# Fitting an antibody to a sheet of charges and methionines

How do you grip a surface where charged side chains lie beside oily methionines? A binder must cover the nonpolar patches while leaving each charge a partner or access to water. That is the problem posed by the exposed strands of our target, a TFIIS-type domain-containing protein from a Candidatus Aenigmatarchaeota archaeon.

Target: MTLEYITMREMENSKGEVKGRIRIMKTKEETSAMVDITCPECGYNEKRREEWREPFVTGLKMKQAFFLKCSKCAYSVKMLKLKKEAAKKAKAAKK

Starting antibody Fv: VH: EVQLVESGGGLVQPGGSLRLSCAASGLTFGDGYHSWVRQAPGKGLEWVSVFGYKGFTNNADSVKGRFTISRDNSKNTLYLQMNSLRAEDTAVYYCARTDYDDGEYVWGQGTTVTVSS VL: DIQMTQSPSSLSASVGDRVTITCRASQSVYLFLNWYQQKPGKAPKLLIYAASILSSGVPSRFSGSGSGTDFTLTISSLQPEDFAIYYCQEDPSSGYGATFGPGTKVDIK

Here is the predicted structure of the unmutated complex.
């Protein structure tokens, strides 16, 4: 088993509270990833498989992103695959 | 280069309070996870508290309700407020920074807290 | 907090030996498992993260394997500098905590 990608991300709800988390793990041998999500809006926790392609993985190279929806409520999120690029975008958005 | 330096340890009576500080140098306060880990004399490592890069916090069951982790980004400093201290809280307290995405791990040298009459 | 166990609690080995240490989590941590080495009076040093990825500067004689609840640290040919205490740790930011195993002491025979 050869690791291709792993991340853990904190997620804010609409009130600005950090109550959600997403863990994503992908091996080179698999065509799908394990996604462990705790929704920041409703708190629903689910472990599921997401195919390593659109609509879950979108964009190219430095702009690749994940798109995820909560299975229980209307929450959705798009976040850059490269954590340092996401941090740059978040910093730029604040000013 | 990231460096972490703990301070604020000392001798305190049971029921007392201390605030530990962890000063980060060589960086703008980062996007990693920060934690406090302690080690009692002759014992193993015990996690105490975690502070996520956006402000998620989680405390170990043994200190929940008594210890509070916080961060001041303007000072590049992580804090651990310890209240209602007990003899079993006696330990070396380490500050650590971890990030799975880039495998970056940094530990301080530790600060000693002794809870005794 | 989840429970973490390690086996054995201690072992004696000679330079050149293959050493195997196991770690078990009370619930699945997937690949979110770290291994640390600690020598007396020193802070812990990360060896392996994500169950199997060597930290920067860690010699290739160290390897990790496993997923879910059962994990193994292997030292393929023990060196004099490898006599230490080894700890496993579940992911510090997982939302379940950052629990360490009780440690495995590797002593010179």
């Amino acid at each position: 088993m050869t690791l291709e990608y792993i991340t853990m991300r904190e997620m804010e709800n609409s009130k600005g509270e950090v109550k959600g988390r997403i863990r994503i793990m992908k091996t080179k041998e698999e065509t799908s990833a394990m996604v462990d999500i705790t929704c920041p809006e409703c708190g629903y926790n689910e472990k599921r498989r997401e195919e390593w392609r659109e609509p879950f993985v979108t964009g190219l190279k430095m702009k690749q992103a994940f798109f995820l929806k909560c299975s229980k409520c209307a929450y959705s999120v798009k976040m850059l695959k490269l954590k340092k690029e996401a941090a740059k975008k978040a910093k730029a958005a604040k000013k | 280069e990231v460096q972490l330096v703990e301070s604020g340890g000392g001798l305190v009576q049971p029921g007392g309070s201390l605030r530990l500080s962890c000063a980060a140098s060589g960086l703008t306060f980062g996007d990693g996870y920060h934690s406090w880990v302690r080690q009692a004399p002759g014992k193993g490592l015990e996690w105490v508290s975690v502070f996520g890069y956006k402000g998620f916090t989680n405390n170990a069951d043994s200190v929940k309700g008594r210890f509070t982790i916080s961060r001041d980004n303007s000072k590049n400093t992580l804090y651990l407020q310890m209240n209602s201290l007990r003899a079993e809280d006696t330990a070396v307290y380490y500050c650590a920074r971890t990030d799975y995405d880039d495998g970056e791990y940094v530990w301080g040298q530790g600060t000693t807290v002794t809870v005794s009459s | 907090d989840i429970q973490m166990t390690q086996s054995p609690s201690s072992l004696s080995a000679s330079v050149g030996d293959r050493v195997t240490i196991t770690c078990r989590a009370s619930q699945s941590v997937y690949l979110f498992l770290n291994w640390y080495q600690q020598k007396p009076g020193k802070a812990p040093k990360l060896l392996i993260y994500a169950a199997s990825i060597l930290s920067s500067g860690v010699p290739s004689r160290f390897s990790g394997s496993g997923s879910g609840t059962d994990f193994t640290l292997t030292i393929s040919s023990l060196q004099p500098e490898d006599f230490a205490i080894y700890y496993c740790q579940e992911d510090p930011s997982s939302g379940y905590g950052a629990t360490f195993g009780p440690g495995t002491k590797v002593d010179i025979k």

Every structure and binding outcome here comes from computation rather than experiment. H: and L: mark the binder's heavy and light chains, each numbered sequentially; unprefixed residues belong to the target. Each mutant is made from the best design so far, the incumbent, and compared with it.

## 1. H:tyrosine 53 to methionine

In CDR-H2, H:Tyr53 rests against Arg9, Glu10 and Lys83 and hydrogen-bonds with Glu10. Should methionine here bind worse than the incumbent?

Prediction: Yes, worse. The mutant has no reliable modelled pose, but methionine's lack of a ring and hydroxyl may matter.

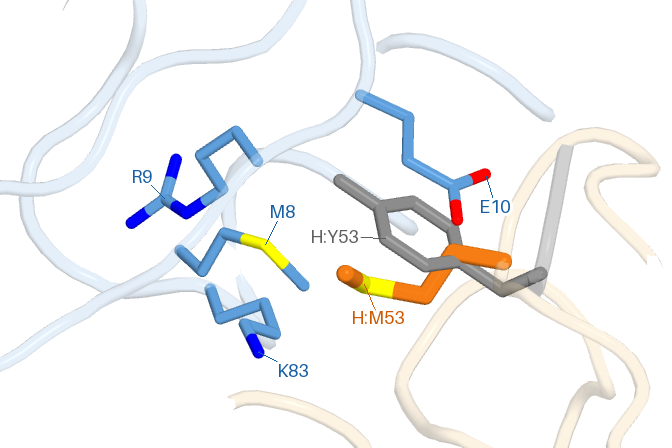
H:tyrosine 53 to methionine near Arg9, Glu10 and Lys83, with the old side chain gray, the new orange and target residues blue. Each close-up shows one of several predicted models, with close polar atoms joined by dashes; the description keeps to bonds found in a majority of the models.

## 2. H:glycine 52 to tyrosine and H:tyrosine 53 to arginine

H:Gly52 only grazes Glu10, while H:Tyr53 bonds to it. Would this pair of mutations make the binder better?

Prediction: Probably not; it looks worse. The new contacts are uncertain, and neither mutation can be blamed alone.

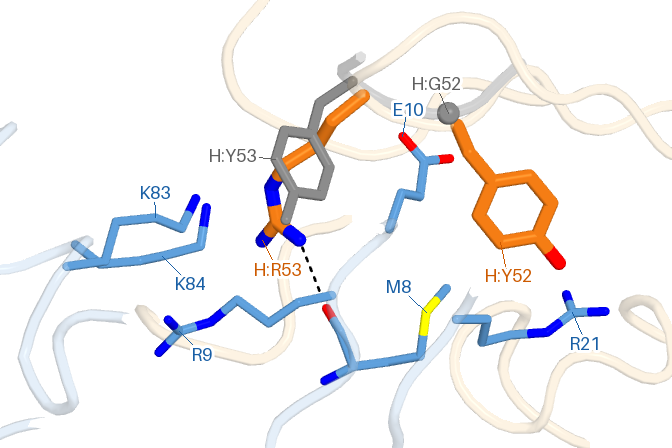
H:glycine 52 to tyrosine and H:tyrosine 53 to arginine near Arg9, Glu10 and Lys83.

## 3. H:aspartate 101 to asparagine

In CDR-H3, H:Asp101 hydrogen-bonds to Thr7 and touches Lys83. With asparagine, does binding go up, down or stay flat?

Prediction: Down. No dependable pose emerges. Because the shapes are similar, losing the negative charge beside Lys83 is a plausible cause.

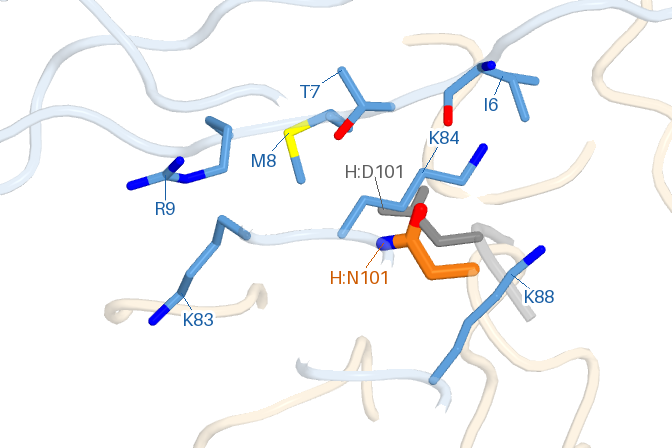
H:aspartate 101 to asparagine near Thr7 and Lys83.

## 4. H:glycine 52 to asparagine

H:Gly52 sits at the edge of contact with Glu10. Where does an asparagine mutant stand against the incumbent?

Prediction: Far behind. Its placement is unresolved; perhaps the loop has little room here for a sizeable side chain.

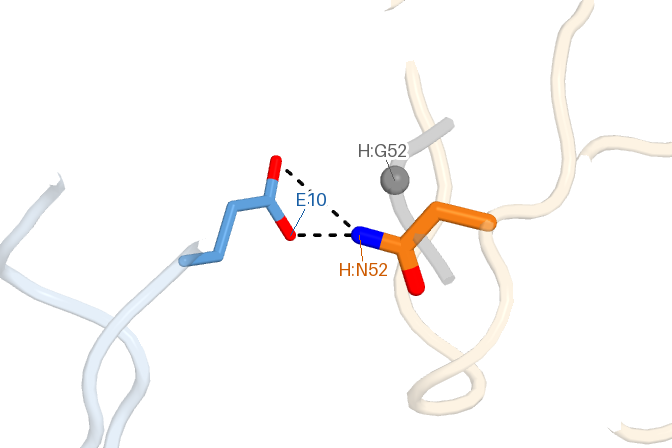
H:glycine 52 to asparagine beside Glu10.

## 5. H:glycine 55 to histidine

H:Gly55, also in CDR-H2, offers Glu10 a backbone hydrogen bond. Can we order the histidine mutant without worrying about losing binding?

Prediction: No, binding likely drops sharply. Without a trustworthy pose, we can only suspect that histidine distorts the turn around Glu10.

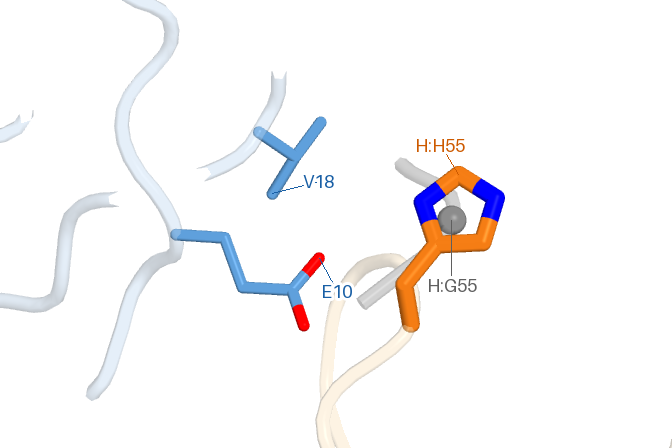
H:glycine 55 to histidine near Glu10 and Val18.

## 6. L:serine 93 to tyrosine

In CDR-L3, L:Ser93 scarcely reaches Met8. Does tyrosine strengthen or weaken the complex?

Prediction: Strengthens it, and this mutant becomes the incumbent. L:Tyr93 lies against Met8, probably helping because aromatic rings pair well with methionine's polarizable side chain.

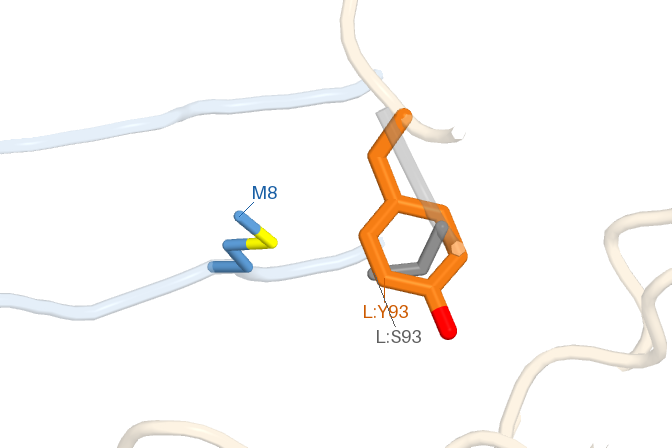
L:serine 93 to tyrosine beside Met8.

## 7. H:tyrosine 53 to aspartate

H:Tyr53 still spans Arg9, Glu10 and Lys83. Should aspartate here bind worse than the incumbent?

Prediction: Yes, worse. H:Asp53 forms a salt bridge with Lys83 but sits near the likewise negative Glu10, which also loses contact with H:Tyr33. Repulsion and lost packing seem to outweigh the bridge.

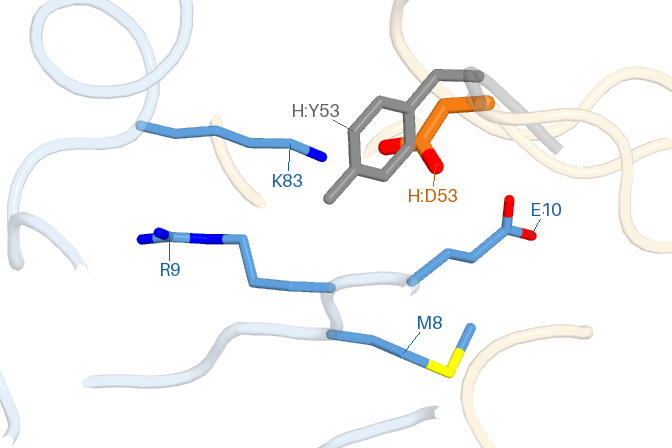
H:tyrosine 53 to aspartate near Glu10 and Lys83.

## 8. L:phenylalanine 32 to tryptophan

In CDR-L1, L:Phe32 touches Ile6, Arg23 and Met34. Would tryptophan make the binder better?

Prediction: Probably, yes, so we carry it forward. L:Trp32 keeps Ile6 and Arg23 and trades Met34 for Met25. Meanwhile L:Leu31 reaches Met1, L:Ala50 reaches Met25 and L:Tyr93 reaches Arg21. The broader ring may seat the light chain more snugly.

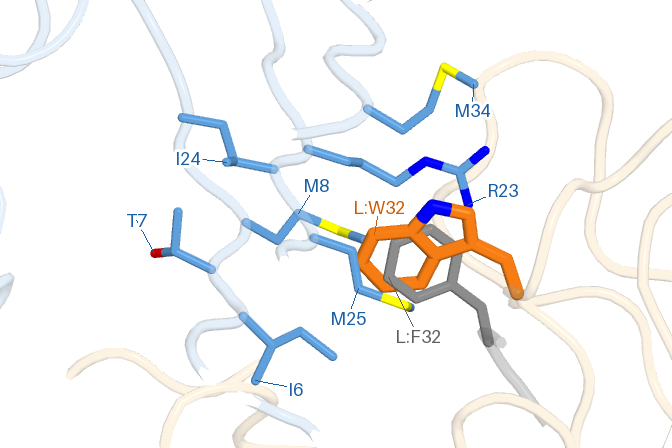
L:phenylalanine 32 to tryptophan near Ile6, Arg23, Met25 and Met34.

## 9. H:tyrosine 53 to aspartate

With L:Trp32 in place, H:Tyr53 retains its contacts with Arg9, Glu10 and Lys83. Up, down or flat: what does aspartate do to binding now?

Prediction: Down. The Lys83 salt bridge again comes with an acid close to Glu10, a conflict the light-chain change apparently cannot relieve.

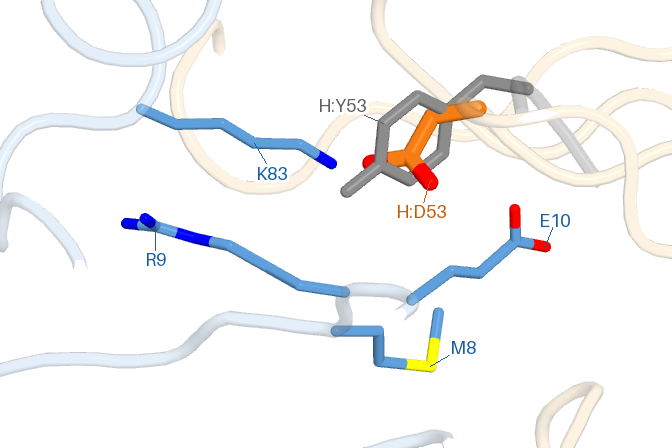
H:tyrosine 53 to aspartate near Arg9, Glu10 and Lys83.

## 10. L:tyrosine 30 to glutamine

In CDR-L1, L:Tyr30 covers Met25 and Met34 and hydrogen-bonds to Glu30. Where does the glutamine mutant stand?

Prediction: Behind the incumbent. L:Gln30 touches Met34 and Lys47 but gives up Met25 and the Glu30 bond. New contacts from L:Leu31 to Met34 and L:Trp32 to Ile24 seem insufficient compensation.

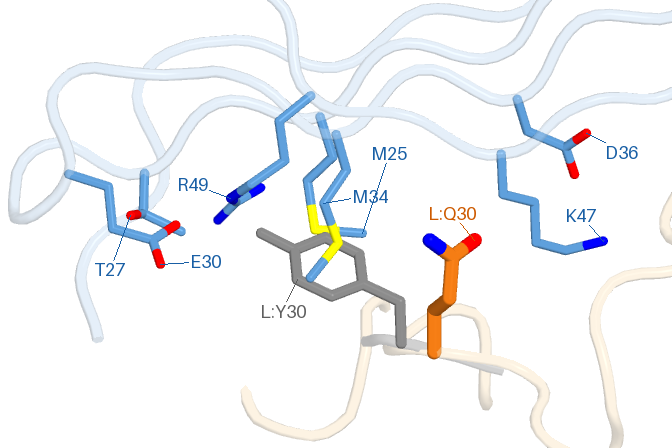
L:tyrosine 30 to glutamine near Met25, Glu30, Met34 and Lys47.

## 11. H:tyrosine 33 to tryptophan and H:phenylalanine 56 to glycine

H:Tyr33 in CDR-H1 touches Met8 and Glu10; H:Phe56 in CDR-H2 touches Glu10 and Arg21. Can we order this double mutant without fear of losing binding?

Prediction: Yes, binding should improve, and both mutations join the incumbent. H:Trp33 spans Met8, Arg9 and Glu10, H:Gly56 takes over the backbone bond to Glu10 from H:Gly55, and L:Tyr30 gains packing against Glu30. Wider ring coverage or a rearranged loop could explain the gain; we cannot separate them.

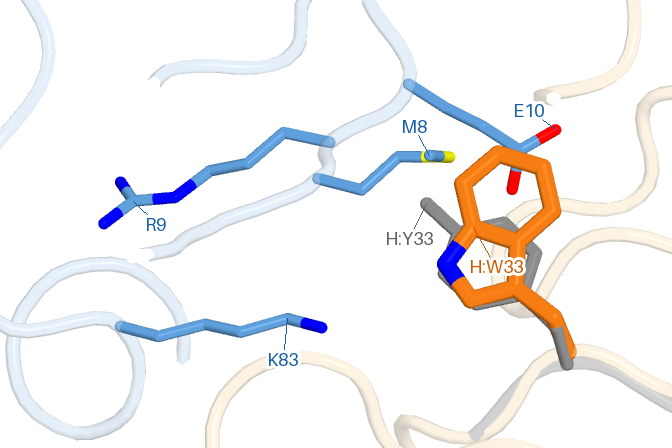
H:tyrosine 33 to tryptophan near Met8, Arg9 and Glu10.

## 12. L:alanine 50 to valine

In CDR-L2, L:Ala50 sits against Met25. Does valine strengthen or weaken the complex?

Prediction: Weakens it. L:Val50 adds contact with Met1, but H:Asp31 loses its backbone bond to Lys83 and L:Tyr30 its packing against Glu30. The branched side chain may nudge the whole binder.

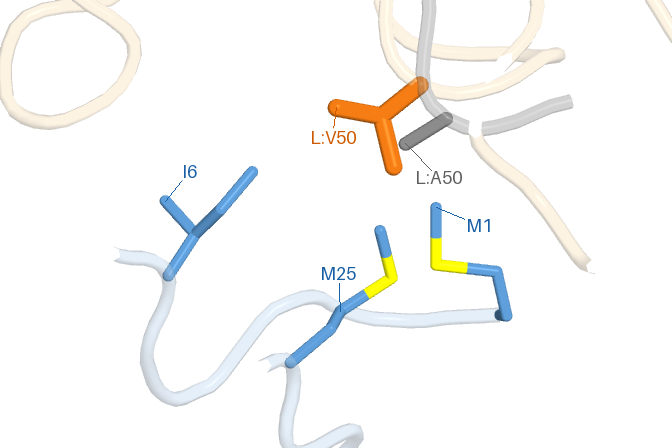
L:alanine 50 to valine near Met1 and Met25.

## 13. L:tyrosine 96 to serine

In CDR-L3, L:Tyr96 touches and hydrogen-bonds to Asn45. Should the serine mutant bind worse?

Prediction: No, about the same, and the incumbent stays. L:Ser96 makes no lasting target contact, suggesting that the Asn45 interaction contributes little.

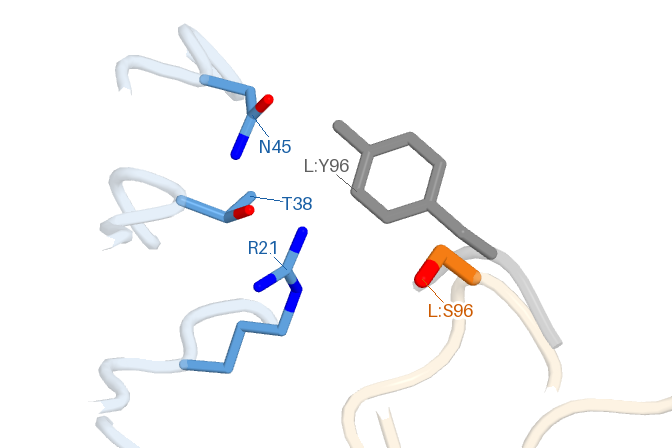
L:tyrosine 96 to serine near Arg21 and Asn45.

## 14. L:tyrosine 30 to phenylalanine

L:Tyr30 lies against Met25, Glu30 and Met34, hydrogen-bonding to Glu30. Would phenylalanine make the binder better?

Prediction: Probably not; it looks far worse. L:Phe30 retains only Met34, and H:Asp31 loses its backbone bond to Lys83. Taken with the glutamine mutant, this suggests that both ring and hydroxyl matter.

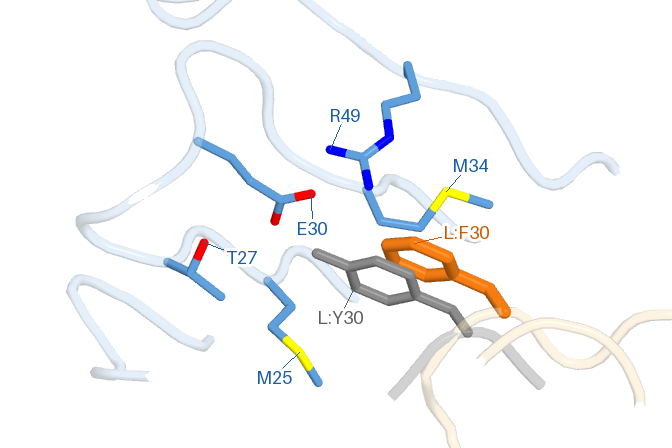
L:tyrosine 30 to phenylalanine near Met25, Glu30 and Met34.

## 15. L:isoleucine 53 to threonine

In CDR-L2, L:Ile53 leans on Met1. Up, down or flat: how does threonine affect binding?

Prediction: Up, giving a new incumbent. L:Thr53 merely brushes Leu3, so its own contacts do not explain the gain. A shift elsewhere might: H:Asp101 bonds to the Met8 backbone, L:Trp32 meets Met8 and L:Ala50 meets Leu3, although L:Tyr93 leaves Met8.

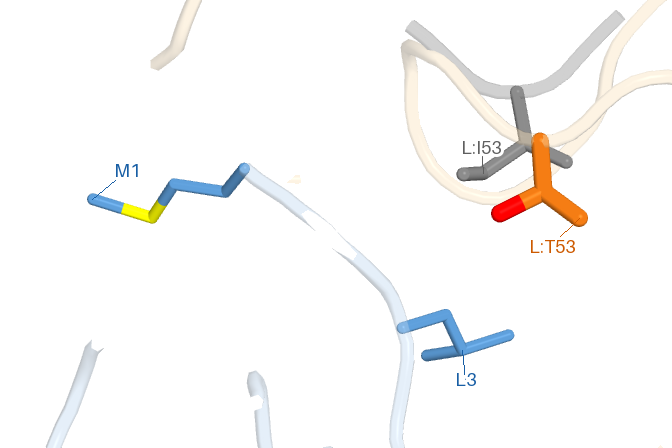
L:isoleucine 53 to threonine near Met1 and Leu3.

## 16. H:glycine 52 to alanine and H:tyrosine 53 to aspartate

H:Gly52 hardly meets Glu10, while H:Tyr53 engages Arg9, Glu10 and Lys83. Where does this double mutant stand?

Prediction: Level with the incumbent, which we keep. H:Ala52 touches Glu10. H:Asp53 contacts Arg9 and Glu10, bonds to the Glu10 backbone and bridges to Lys83, though the like charges remain close. H:Trp33 gains a bond to the Met8 backbone as H:Asp101 loses one, and H:Gly55 regains its Glu10 bond. Alanine may offset aspartate's cost, but the incumbent has also changed since aspartate was tried alone.

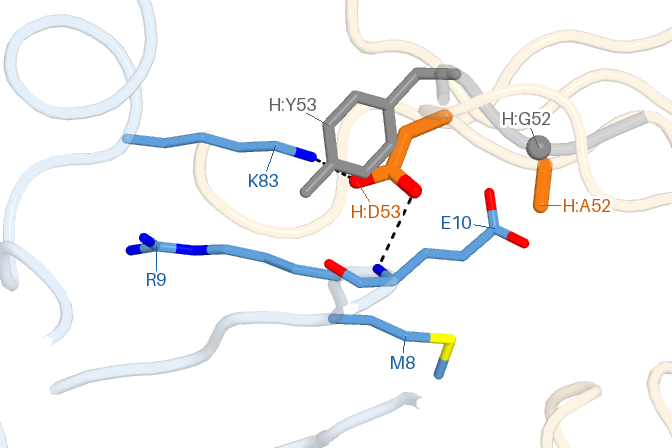
H:glycine 52 to alanine and H:tyrosine 53 to aspartate near Arg9, Glu10 and Lys83.

## What does this target want?

The best design is mutant 15, predicted to bind far better than the start. It carries H:Trp33, H:Gly56, L:Trp32, L:Thr53 and L:Tyr93.

Final sequence: VH: EVQLVESGGGLVQPGGSLRLSCAASGLTFGDGWHSWVRQAPGKGLEWVSVFGYKGGTNNADSVKGRFTISRDNSKNTLYLQMNSLRAEDTAVYYCARTDYDDGEYVWGQGTTVTVSS VL: DIQMTQSPSSLSASVGDRVTITCRASQSVYLWLNWYQQKPGKAPKLLIYAASTLSSGVPSRFSGSGSGTDFTLTISSLQPEDFAIYYCQEDPYSGYGATFGPGTKVDIK

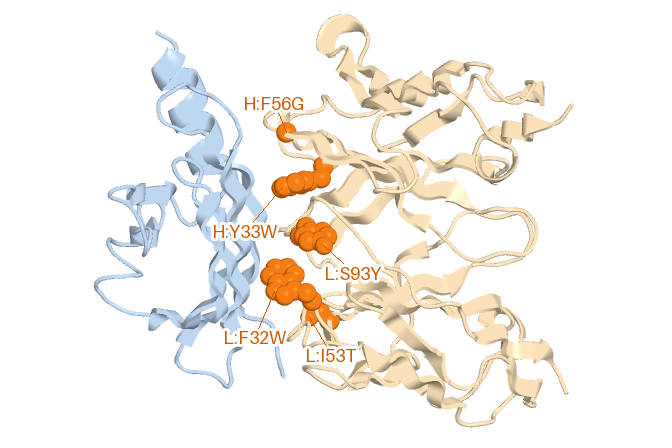
The final complex, with the target pale blue, the binder pale orange and side chains that differ from the start as orange spheres.

On the heavy chain, the predictions favor aromatic cover along Met8, Arg9 and Glu10, with CDR-H2 backbone bonds holding Glu10. H:Tyr53 and H:Lys54 serve here, as do H:Trp33 and H:Gly56, which are tested only together. An acid suits H:101, beside Thr7 and Lys83.

On the light chain, they favor tryptophan at L:32 over Ile6, Met8, Arg23 and Met25, and tyrosine at L:30 to reach both the methionines and Glu30. Tyrosine suits L:93, while smaller residues suit CDR-L2: alanine at L:50 and threonine at L:53. The ring at L:96 appears dispensable where tested.

They argue against asparagine at H:52, histidine at H:55, valine at L:50, removing the hydroxyl of L:Tyr30, and replacing H:Tyr53 alone with methionine or aspartate. An added contact, even a salt bridge, has to be weighed against what the rest of the modelled interface gives up.